Mutating a nanobody against a metal-dependent protein hydrolase

The target is a metal-dependent protein hydrolase from Mesangiospermae, possibly a single domain of it.

Target sequence: LWQWKLHLFELEQELKTDPLTKYVLYEDERSKGWRVQAVSVAPDRFESRKALPEKWRGMRDDELSKETGIPGCVFIHMSGFIGGNKTYEGALEMARAALKC

Starting nanobody, numbered sequentially along the chain: QVQLQESGGGLVQAGGSLRVSCAASGRSAYNLSMAWFRQAPGKEREFLAAMTLQGLTKYGDSVRGRFTISRDYAKNSVDLQLDGLRPEDTAVYYCAAARRAYPGTSESDYSYWGQGTQVTVSS

Folding the sequences together gives this model.
């Protein structure tokens, strides 16, 4: 659900946990592909806790797959807010690679 | 610099549906809140719906429950699904955008505007 992101911030406040979650993965209903989305620092801010790597932003498809070394990449949004892969496994690899940057 | 391109307008019978789309492009087309307005002849522009980059939404009172805004991040676009259309929904539908963290409801909240797409609802 689109609102789960708002619930994440509420839960972190209620549990007094550090905001450690950097990315969430989900299946896009339209394309059936998978998304890697950066969690924002707060529900009303653009700033991501850890935006997707600048070197990937604005790239698509085969060019992106070559750059990341990960098959099935679809795109990285220019803001670094979100990216896509055709498969769950590819999206997970993208998230893991992004964490190491 | 942001360019907005609307599509999907047309002629539809009352009770019908249309989907209008707006794609954002250009070197500054990131971190955008996007919105739809409409303007019927002789009327002021009316706010319909807005969505922030993160998916927070707001709807105008006159269209609540009939229109649905959604985003396609791969295409950097925003869609407005128009259901239950009535002849009074006939207007030019405009896409607007701004870098904002909340869904603005006023024309002055938006810096970039499309050229509009005509929606005509016949009885």
């Amino acid at each position: 659900l689109w609102q789960w992101k708002l619930h994440l911030f509420e839960l972190e406040q209620e549990l007094k946990t550090d905001p450690l979650t950097k990315y969430v993965l989900y299946e896009d209903e339209r394309s059936k592909g998978w998304r890697v989305q950066a969690v924002s620092v707060a529900p009303d801010r653009f700033e991501s806790r850890k935006a997707l790597p600048e070197k990937w932003r604005g790239m698509r498809d085969d060019e992106l797959s070559k750059e990341t070394g990960i098959p099935g990449c679809v795109f990285i949004h220019m803001s670094g807010f979100i990216g896509g892969n055709k498969t769950y496994e590819g999206a997970l690899e993208m998230a893991r690679a992004a964490l190491k940057c | 610099q942001v360019q907005l391109q609307e599509s999907g307008g047309g002629l539809v019978q009352a009770g019908g549906s249309l989907r209008v789309s707006c794609a954002a492009s250009g070197r500054s087309a990131y971190n955008l809140s996007m919105a739809w307005f409409r303007q019927a002849p002789g009327k002021e522009r009316e706010f319909l719906a807005a969505m922030t980059l993160q998916g927070l939404t707001k709807y105008g009172d006159s269209v609540r429950g009939r229109f649905t805004i959604s985003r396609d991040y791969a295409k950097n676009s925003v869609d407005l699904q128009l259901d239950g259309l009535r002849p009074e929904d006939t207007a030019v539908y405009y896409c607007a955008a701004a870098r904002r963290a909340y869904p603005g409801t006023s024309e002055s909240d938006y810096s970039y505007w499309g050229q509009g797409t005509q929606v005509t609802v016949s009885s």

All structures and binding outcomes here are computed predictions, not measurements.

Trial 1. The starting nanobody is the first parent. It has no reliable pose on the target, so A101 and Y102, in its CDR3 loop, have no assignable contacts. Would A101Y/Y102R disrupt binding? Result: No, predicted binding looks about the same. Adding a ring and a positive charge to this loop still leaves the nanobody without a settled pose, and the parent stays.

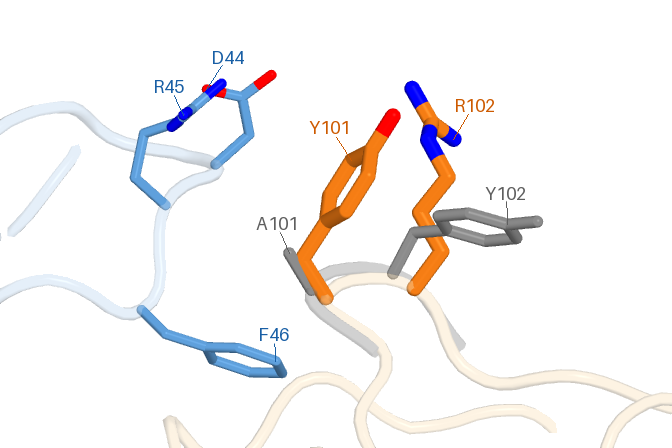
A101Y/Y102R with target D44, R45 and F46, showing old side chains in gray, new ones in orange and target residues in blue. Dashes in these pictures mark polar contacts in a single prediction; the description keeps to bonds found in a majority of the models.

Trial 2. The parent's Q54 in CDR2 and R99 in CDR3 likewise have no known partners. Is the Q54D/R99M variant worse at binding than the parent? Result: Yes, it is predicted to be worse. Both mutations make the nanobody's net charge more negative, but with no dependable pose there are no contacts to explain the loss.

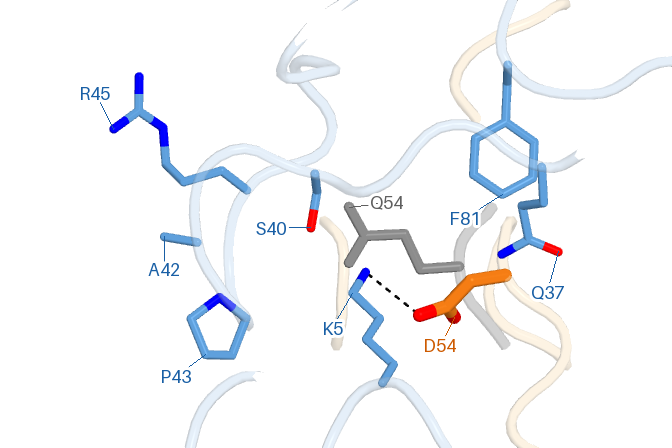
Q54D with target residues including K5, S40, R45 and F81.

Trial 3. Q54L/A101Y puts a hydrophobic side chain in CDR2 and an aromatic one in CDR3, again replacing residues with no defined contacts. Keep or toss? Result: Toss; modelled binding worsens. The variant cannot be placed with confidence either, so the cause is unclear.

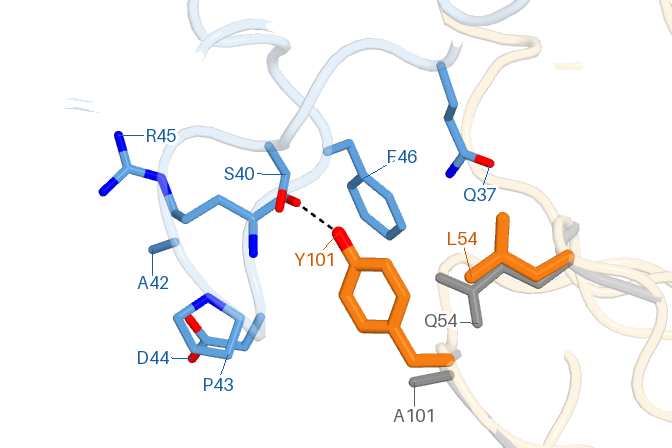
Q54L/A101Y with target S40, D44, R45 and F46, the old binder laid onto the new pose.

Trial 4. G26D/L53Y adds an acid to CDR1 and a ring to CDR2, where the parent's contacts are also unknown. Would you keep the variant or drop it? Result: Drop it; binding is expected to suffer. No trustworthy pose emerges, and neither mutation can be singled out.

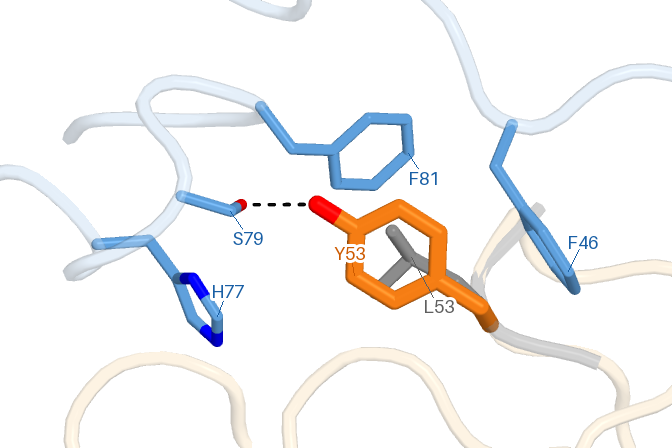
L53Y with target F46, H77, S79 and F81.

Trial 5. Y30G/Q54R removes a ring from CDR1 and puts a long, positive side chain in CDR2. Neither old residue has an established partner. Good idea or bad idea for binding? Result: Good idea; predicted affinity rises, and this variant becomes the parent. The nanobody now takes a definite pose. Its R54 hydrogen bonds to target S48 and the backbone of target A38 and F46, and lies against target S40, F46 and F81. Its G30 only grazes target H77, M78 and S79. Arginine's reach and multiple hydrogen bond donors probably anchor CDR2, while losing the tyrosine may relieve crowding, though the two effects cannot be separated.

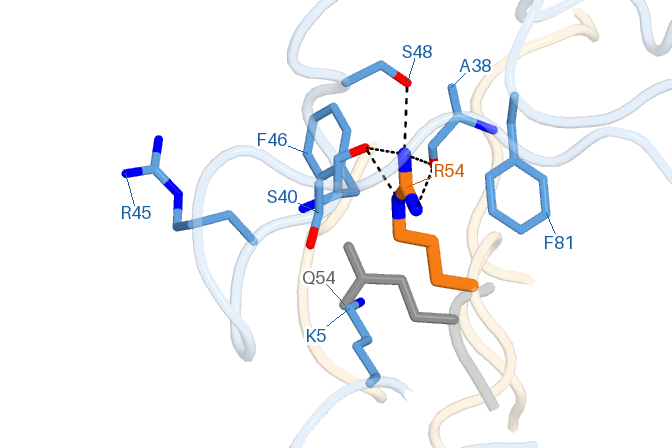
Q54R with target residues including A38, S40, F46, S48 and F81.

Trial 6. The parent's R54 hydrogen bonds to target A38, F46 and S48, and its A101 rests on target F46. Would R54N/A101L disrupt binding? Result: Yes, predicted binding is disrupted, and the pose becomes uncertain again. Asparagine is probably too short to reproduce arginine's network, in keeping with the lack of a clear pose when glutamine, aspartate or leucine occupies position 54. A101L may contribute too.

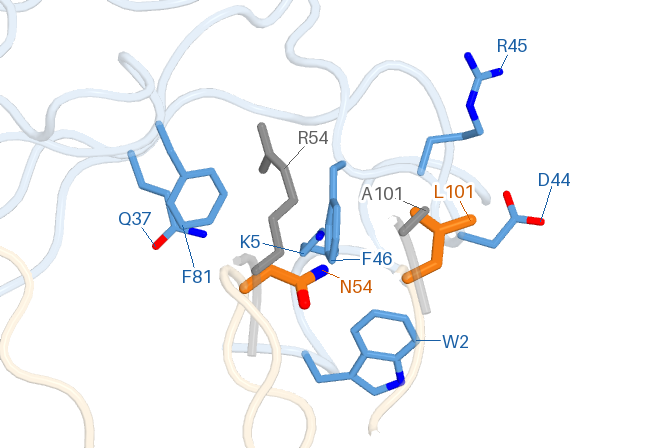
R54N/A101L with target residues including Q37, D44, R45, F46 and F81.

Trial 7. In the parent's CDR3, A98 makes no lasting contact with the target, while A101 touches target F46. Is the A98V/A101Y variant worse at binding than the parent? Result: No, it is predicted to be better, and both mutations carry forward. Binder Y101 spreads across target D44, R45 and F46 and hydrogen bonds to the backbone of target P43. Binder V98 stays out of contact, so the tyrosine's wider coverage is the likelier cause, although valine could help shape the loop. A101Y brings no gain in trials 1 and 3, perhaps because it needs a nanobody that is already anchored.

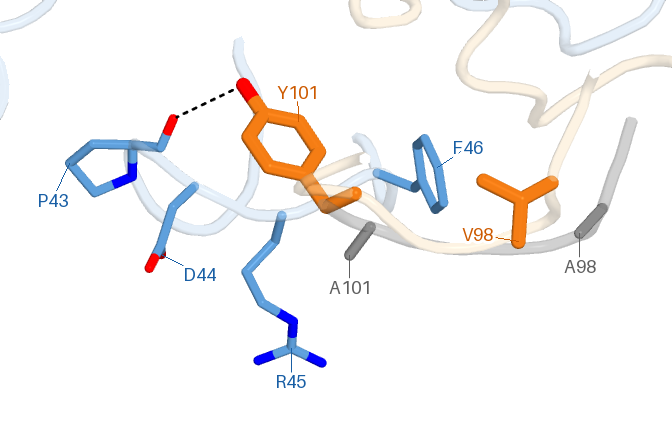
A98V/A101Y with target P43, D44, R45 and F46.

Trial 8. The parent's G55, in CDR2, brushes target W2, and its Y101 engages the target loop from P43 to F46. G55L/Y101L: keep or toss? Result: Toss; computed binding worsens sharply, and no reliable pose remains. Leucine lacks tyrosine's flat ring and hydroxyl, and a bulky replacement for glycine may distort the backbone beside binder R54. Either could account for the loss.

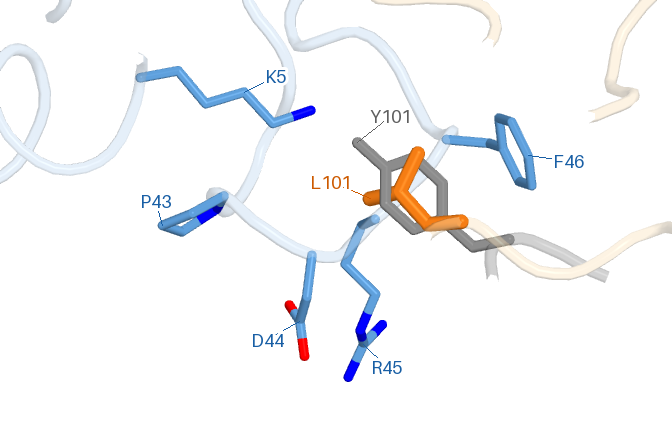
Y101L with target K5, P43, D44, R45 and F46.

Trial 9. The parent's L56, in CDR2, makes only glancing contact with target W2, and its Y102, in CDR3, leans on target D44. Would you keep the L56G/Y102R variant or drop it? Result: Keep it; predicted binding improves greatly, making this the new parent. Binder R102 still lies against target D44 and now forms a salt bridge with it, while binder G56 has no steady partner. Pairing opposite charges is a plausible reason, though glycine may also let CDR2 settle more comfortably. Y102R gives no gain in trial 1, which suggests that it depends on the rest of the interface.

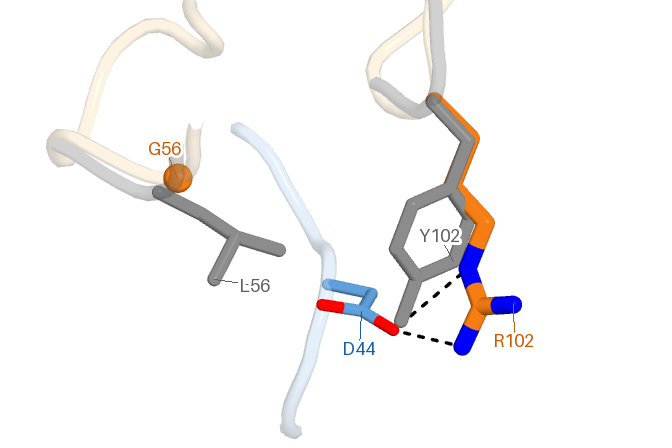
L56G/Y102R with target D44.

Trial 10. In this parent, G30 skims target H77, M78 and S79, and Y101 covers target D44, R45 and F46, though its hydrogen bond to target P43 is no longer seen. Is G30A/Y101P a good idea or a bad one for binding? Result: A bad one; predicted affinity drops steeply. Binder A30 sits more firmly on target M78 and S79, but P101 reaches only target F46. Proline gives up much of the ring's coverage and constrains the CDR3 backbone, which probably outweighs any benefit of the added methyl in CDR1.

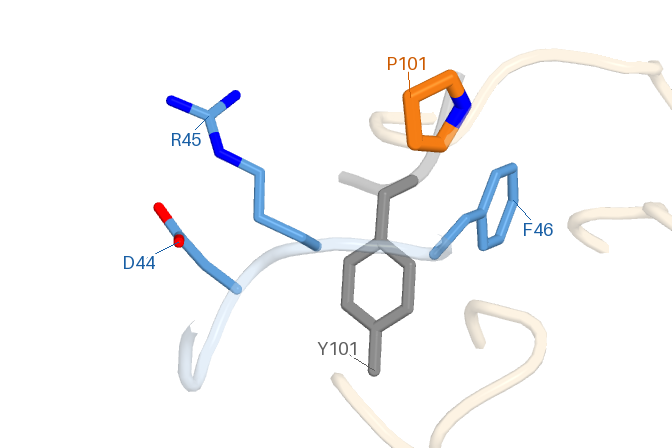
Y101P with target D44, R45 and F46.

Trial 11. The parent's A29, in CDR1, sits against target M78, and its Y101 against target D44, R45 and F46. Would A29S/Y101F disrupt binding? Result: Yes, modelled binding is severely disrupted. Binder F101 keeps the same partners, but S29 hardly reaches target M78. Elsewhere, binder N76 loses its packing against M78 and binder R102 its salt bridge to target D44, while the backbone of binder A74 gains a hydrogen bond to target R60. Polar serine may suit methionine poorly, and tyrosine's hydroxyl may help position CDR3, so two small changes seem to shift contacts across the interface.

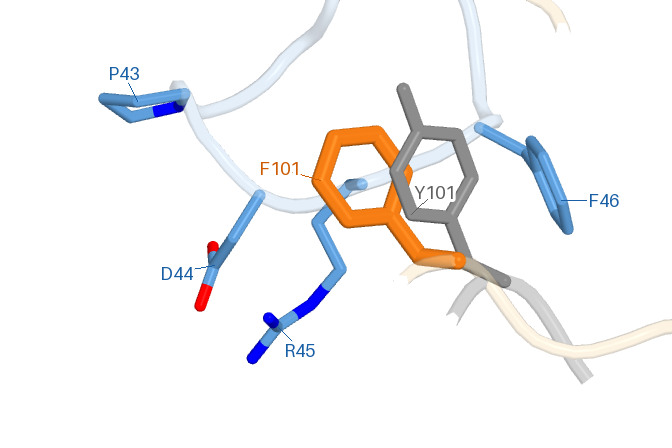
Y101F with target P43, D44, R45 and F46.

Trial 12. The parent's Y101 lies along target D44, R45 and F46, and its R102 forms the salt bridge with D44. Is the Y101F/R102G variant worse at binding than the parent? Result: Yes, it is predicted to be far worse. Binder F101 again preserves the packing, but G102 makes no stable contact. Binder N31 also slips off target F46, and binder R54 comes close to target K5, another positive charge. Losing the salt bridge is a likely cause, although Y101F, shared with trial 11, may carry its own cost.

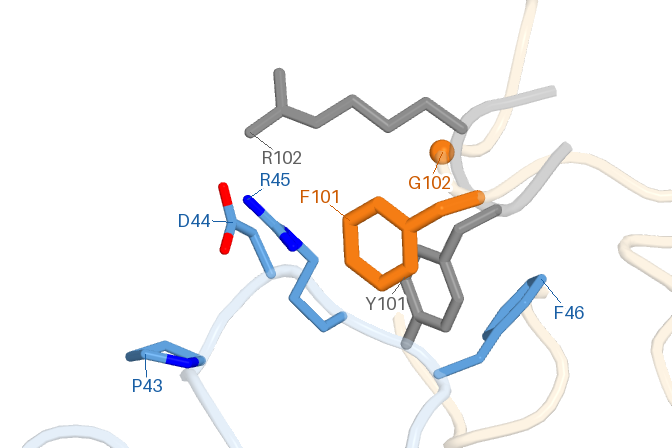
Y101F/R102G with target P43, D44, R45 and F46.

Trial 13. In the parent's CDR1, G30 lightly touches target H77, M78 and S79, and N31 rests on target F46. G30F/N31S: keep or toss? Result: Toss; expected binding worsens greatly. Binder F30 presses on target H77 and M78, while the shorter S31 only grazes target F46. Binder A29 and N76 lose their packing on M78, and N76 its hydrogen bond to H77. A new hydrogen bond from binder S70 to target R30 does not compensate. The large ring appears to gain its contacts by displacing neighbors that already fit.

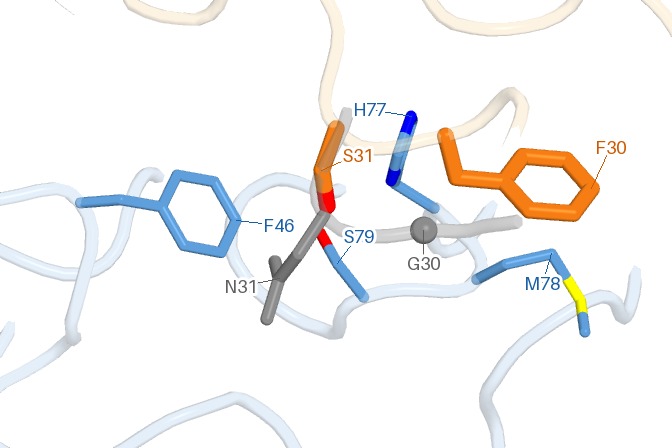
G30F/N31S with target F46, H77, M78 and S79.

Trial 14. The parent's L32 and S33, both in CDR1, make only faint contact with target F46. Would you keep the L32F/S33G variant or drop it? Result: Drop it; predicted binding suffers badly. Neither new residue holds a contact with the target, and binder N76 no longer packs against target M78. These modest changes do not fully explain so large a loss. The original residues may support the shape of CDR1.

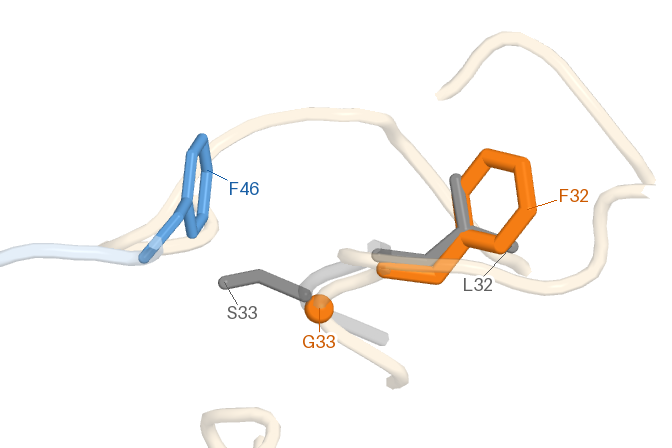
L32F/S33G with target F46.

Trial 15. The parent's G30 sits at the edge of target H77, M78 and S79, and its Y101 covers target D44, R45 and F46. G30K/Y101R: good idea or bad idea for binding? Result: Bad idea; computed affinity falls sharply, and the nanobody can no longer be placed reliably. Lysine may crowd a spot where glycine fits. Arginine at 101 might seem a match for target D44, but it could also be repelled by target R45. Without a pose, both explanations are tentative.

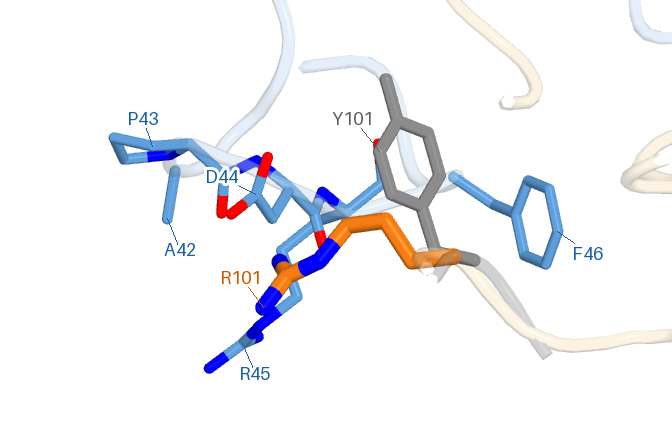
Y101R with target P43, D44, R45 and F46, the variant laid onto the earlier design's pose.

Trial 16. In the parent's CDR3, R100 just reaches target F46, next to Y101 on target D44, R45 and F46. Would R100Q/Y101H disrupt binding? Result: Yes, predicted binding is much weaker. Binder Q100 keeps the faint contact, but H101 leaves target D44 and R45 and only skims F46. Binder N31 loses its packing on that phenylalanine as binder R54 moves against it. Histidine's smaller, more polar ring probably covers the target loop too poorly, though a cost from R100Q cannot be excluded.

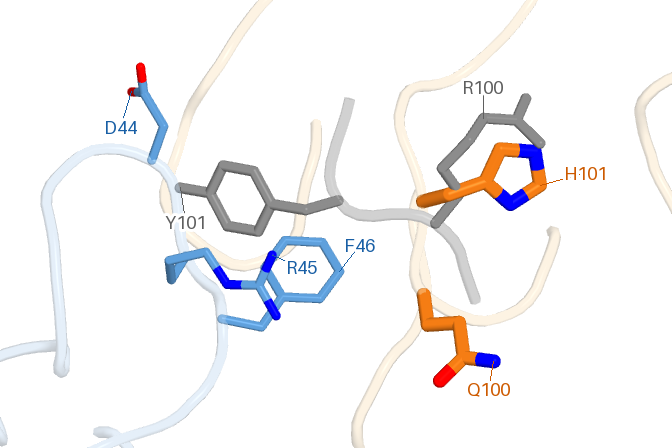
R100Q/Y101H with target D44, R45 and F46.

Trial 17. The parent's L32 and S33 lie in CDR1 at the fringe of target F46. Is the L32M/S33F variant worse at binding than the parent? Result: Yes, it is modelled as far worse, with no dependable pose. There may be no room for a ring in place of serine. Together with trial 14, this suggests that the pair has a structural role, though no contacts confirm it.

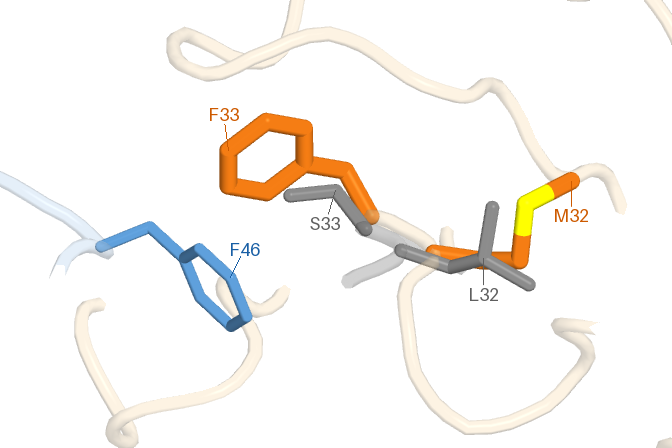
L32M/S33F with target F46.

The best design overall comes from trial 9. It carries Y30G/Q54R/L56G/A98V/A101Y/Y102R, has a confidently modelled interface, and is predicted to bind far better than the starting nanobody.

Final sequence: QVQLQESGGGLVQAGGSLRVSCAASGRSAGNLSMAWFRQAPGKEREFLAAMTLRGGTKYGDSVRGRFTISRDYAKNSVDLQLDGLRPEDTAVYYCAAVRRYRPGTSESDYSYWGQGTQVTVSS

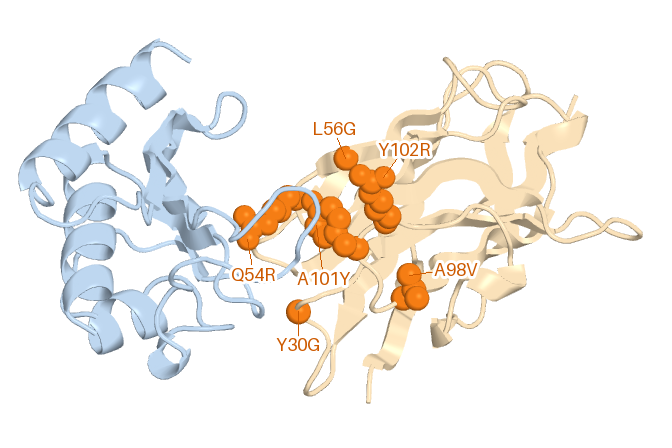
The whole final complex, with the target in pale blue, the binder in pale orange and the side chains that differ from the start as orange spheres.

What does this target want from a binder? Every trial pairs two mutations, so preferences at single positions are inferences. The predictions favor surrounding target F46 with binder N31, L53, R54 and Y101. At binder position 54 they favor arginine, long enough to hydrogen bond to target S48 and the backbone of target A38 and F46. At 101 they favor tyrosine lying across target D44, R45 and F46, and at 102 an arginine that pairs with D44.

The modelled interface also rests on unchanged residues. Binder A29 meets target M78, and binder L53 meets target F81. In the nanobody's framework, aromatic Y73 lies against target F75, H77, F81 and I82, small A74 touches F75, and polar N76 hydrogen bonds to H77 while resting on target M78. No trial mutates these framework positions.

The predictions favor keeping CDR1 compact, with A29 and G30, leaving N31, L32 and S33 alone, and having glycines at 55 and 56 in CDR2. They argue against bulk at binder position 30, shorter side chains at 54, losing the positive charge at 102, and replacing Y101, even with phenylalanine. They also warn against adding a contact at the expense of neighboring ones.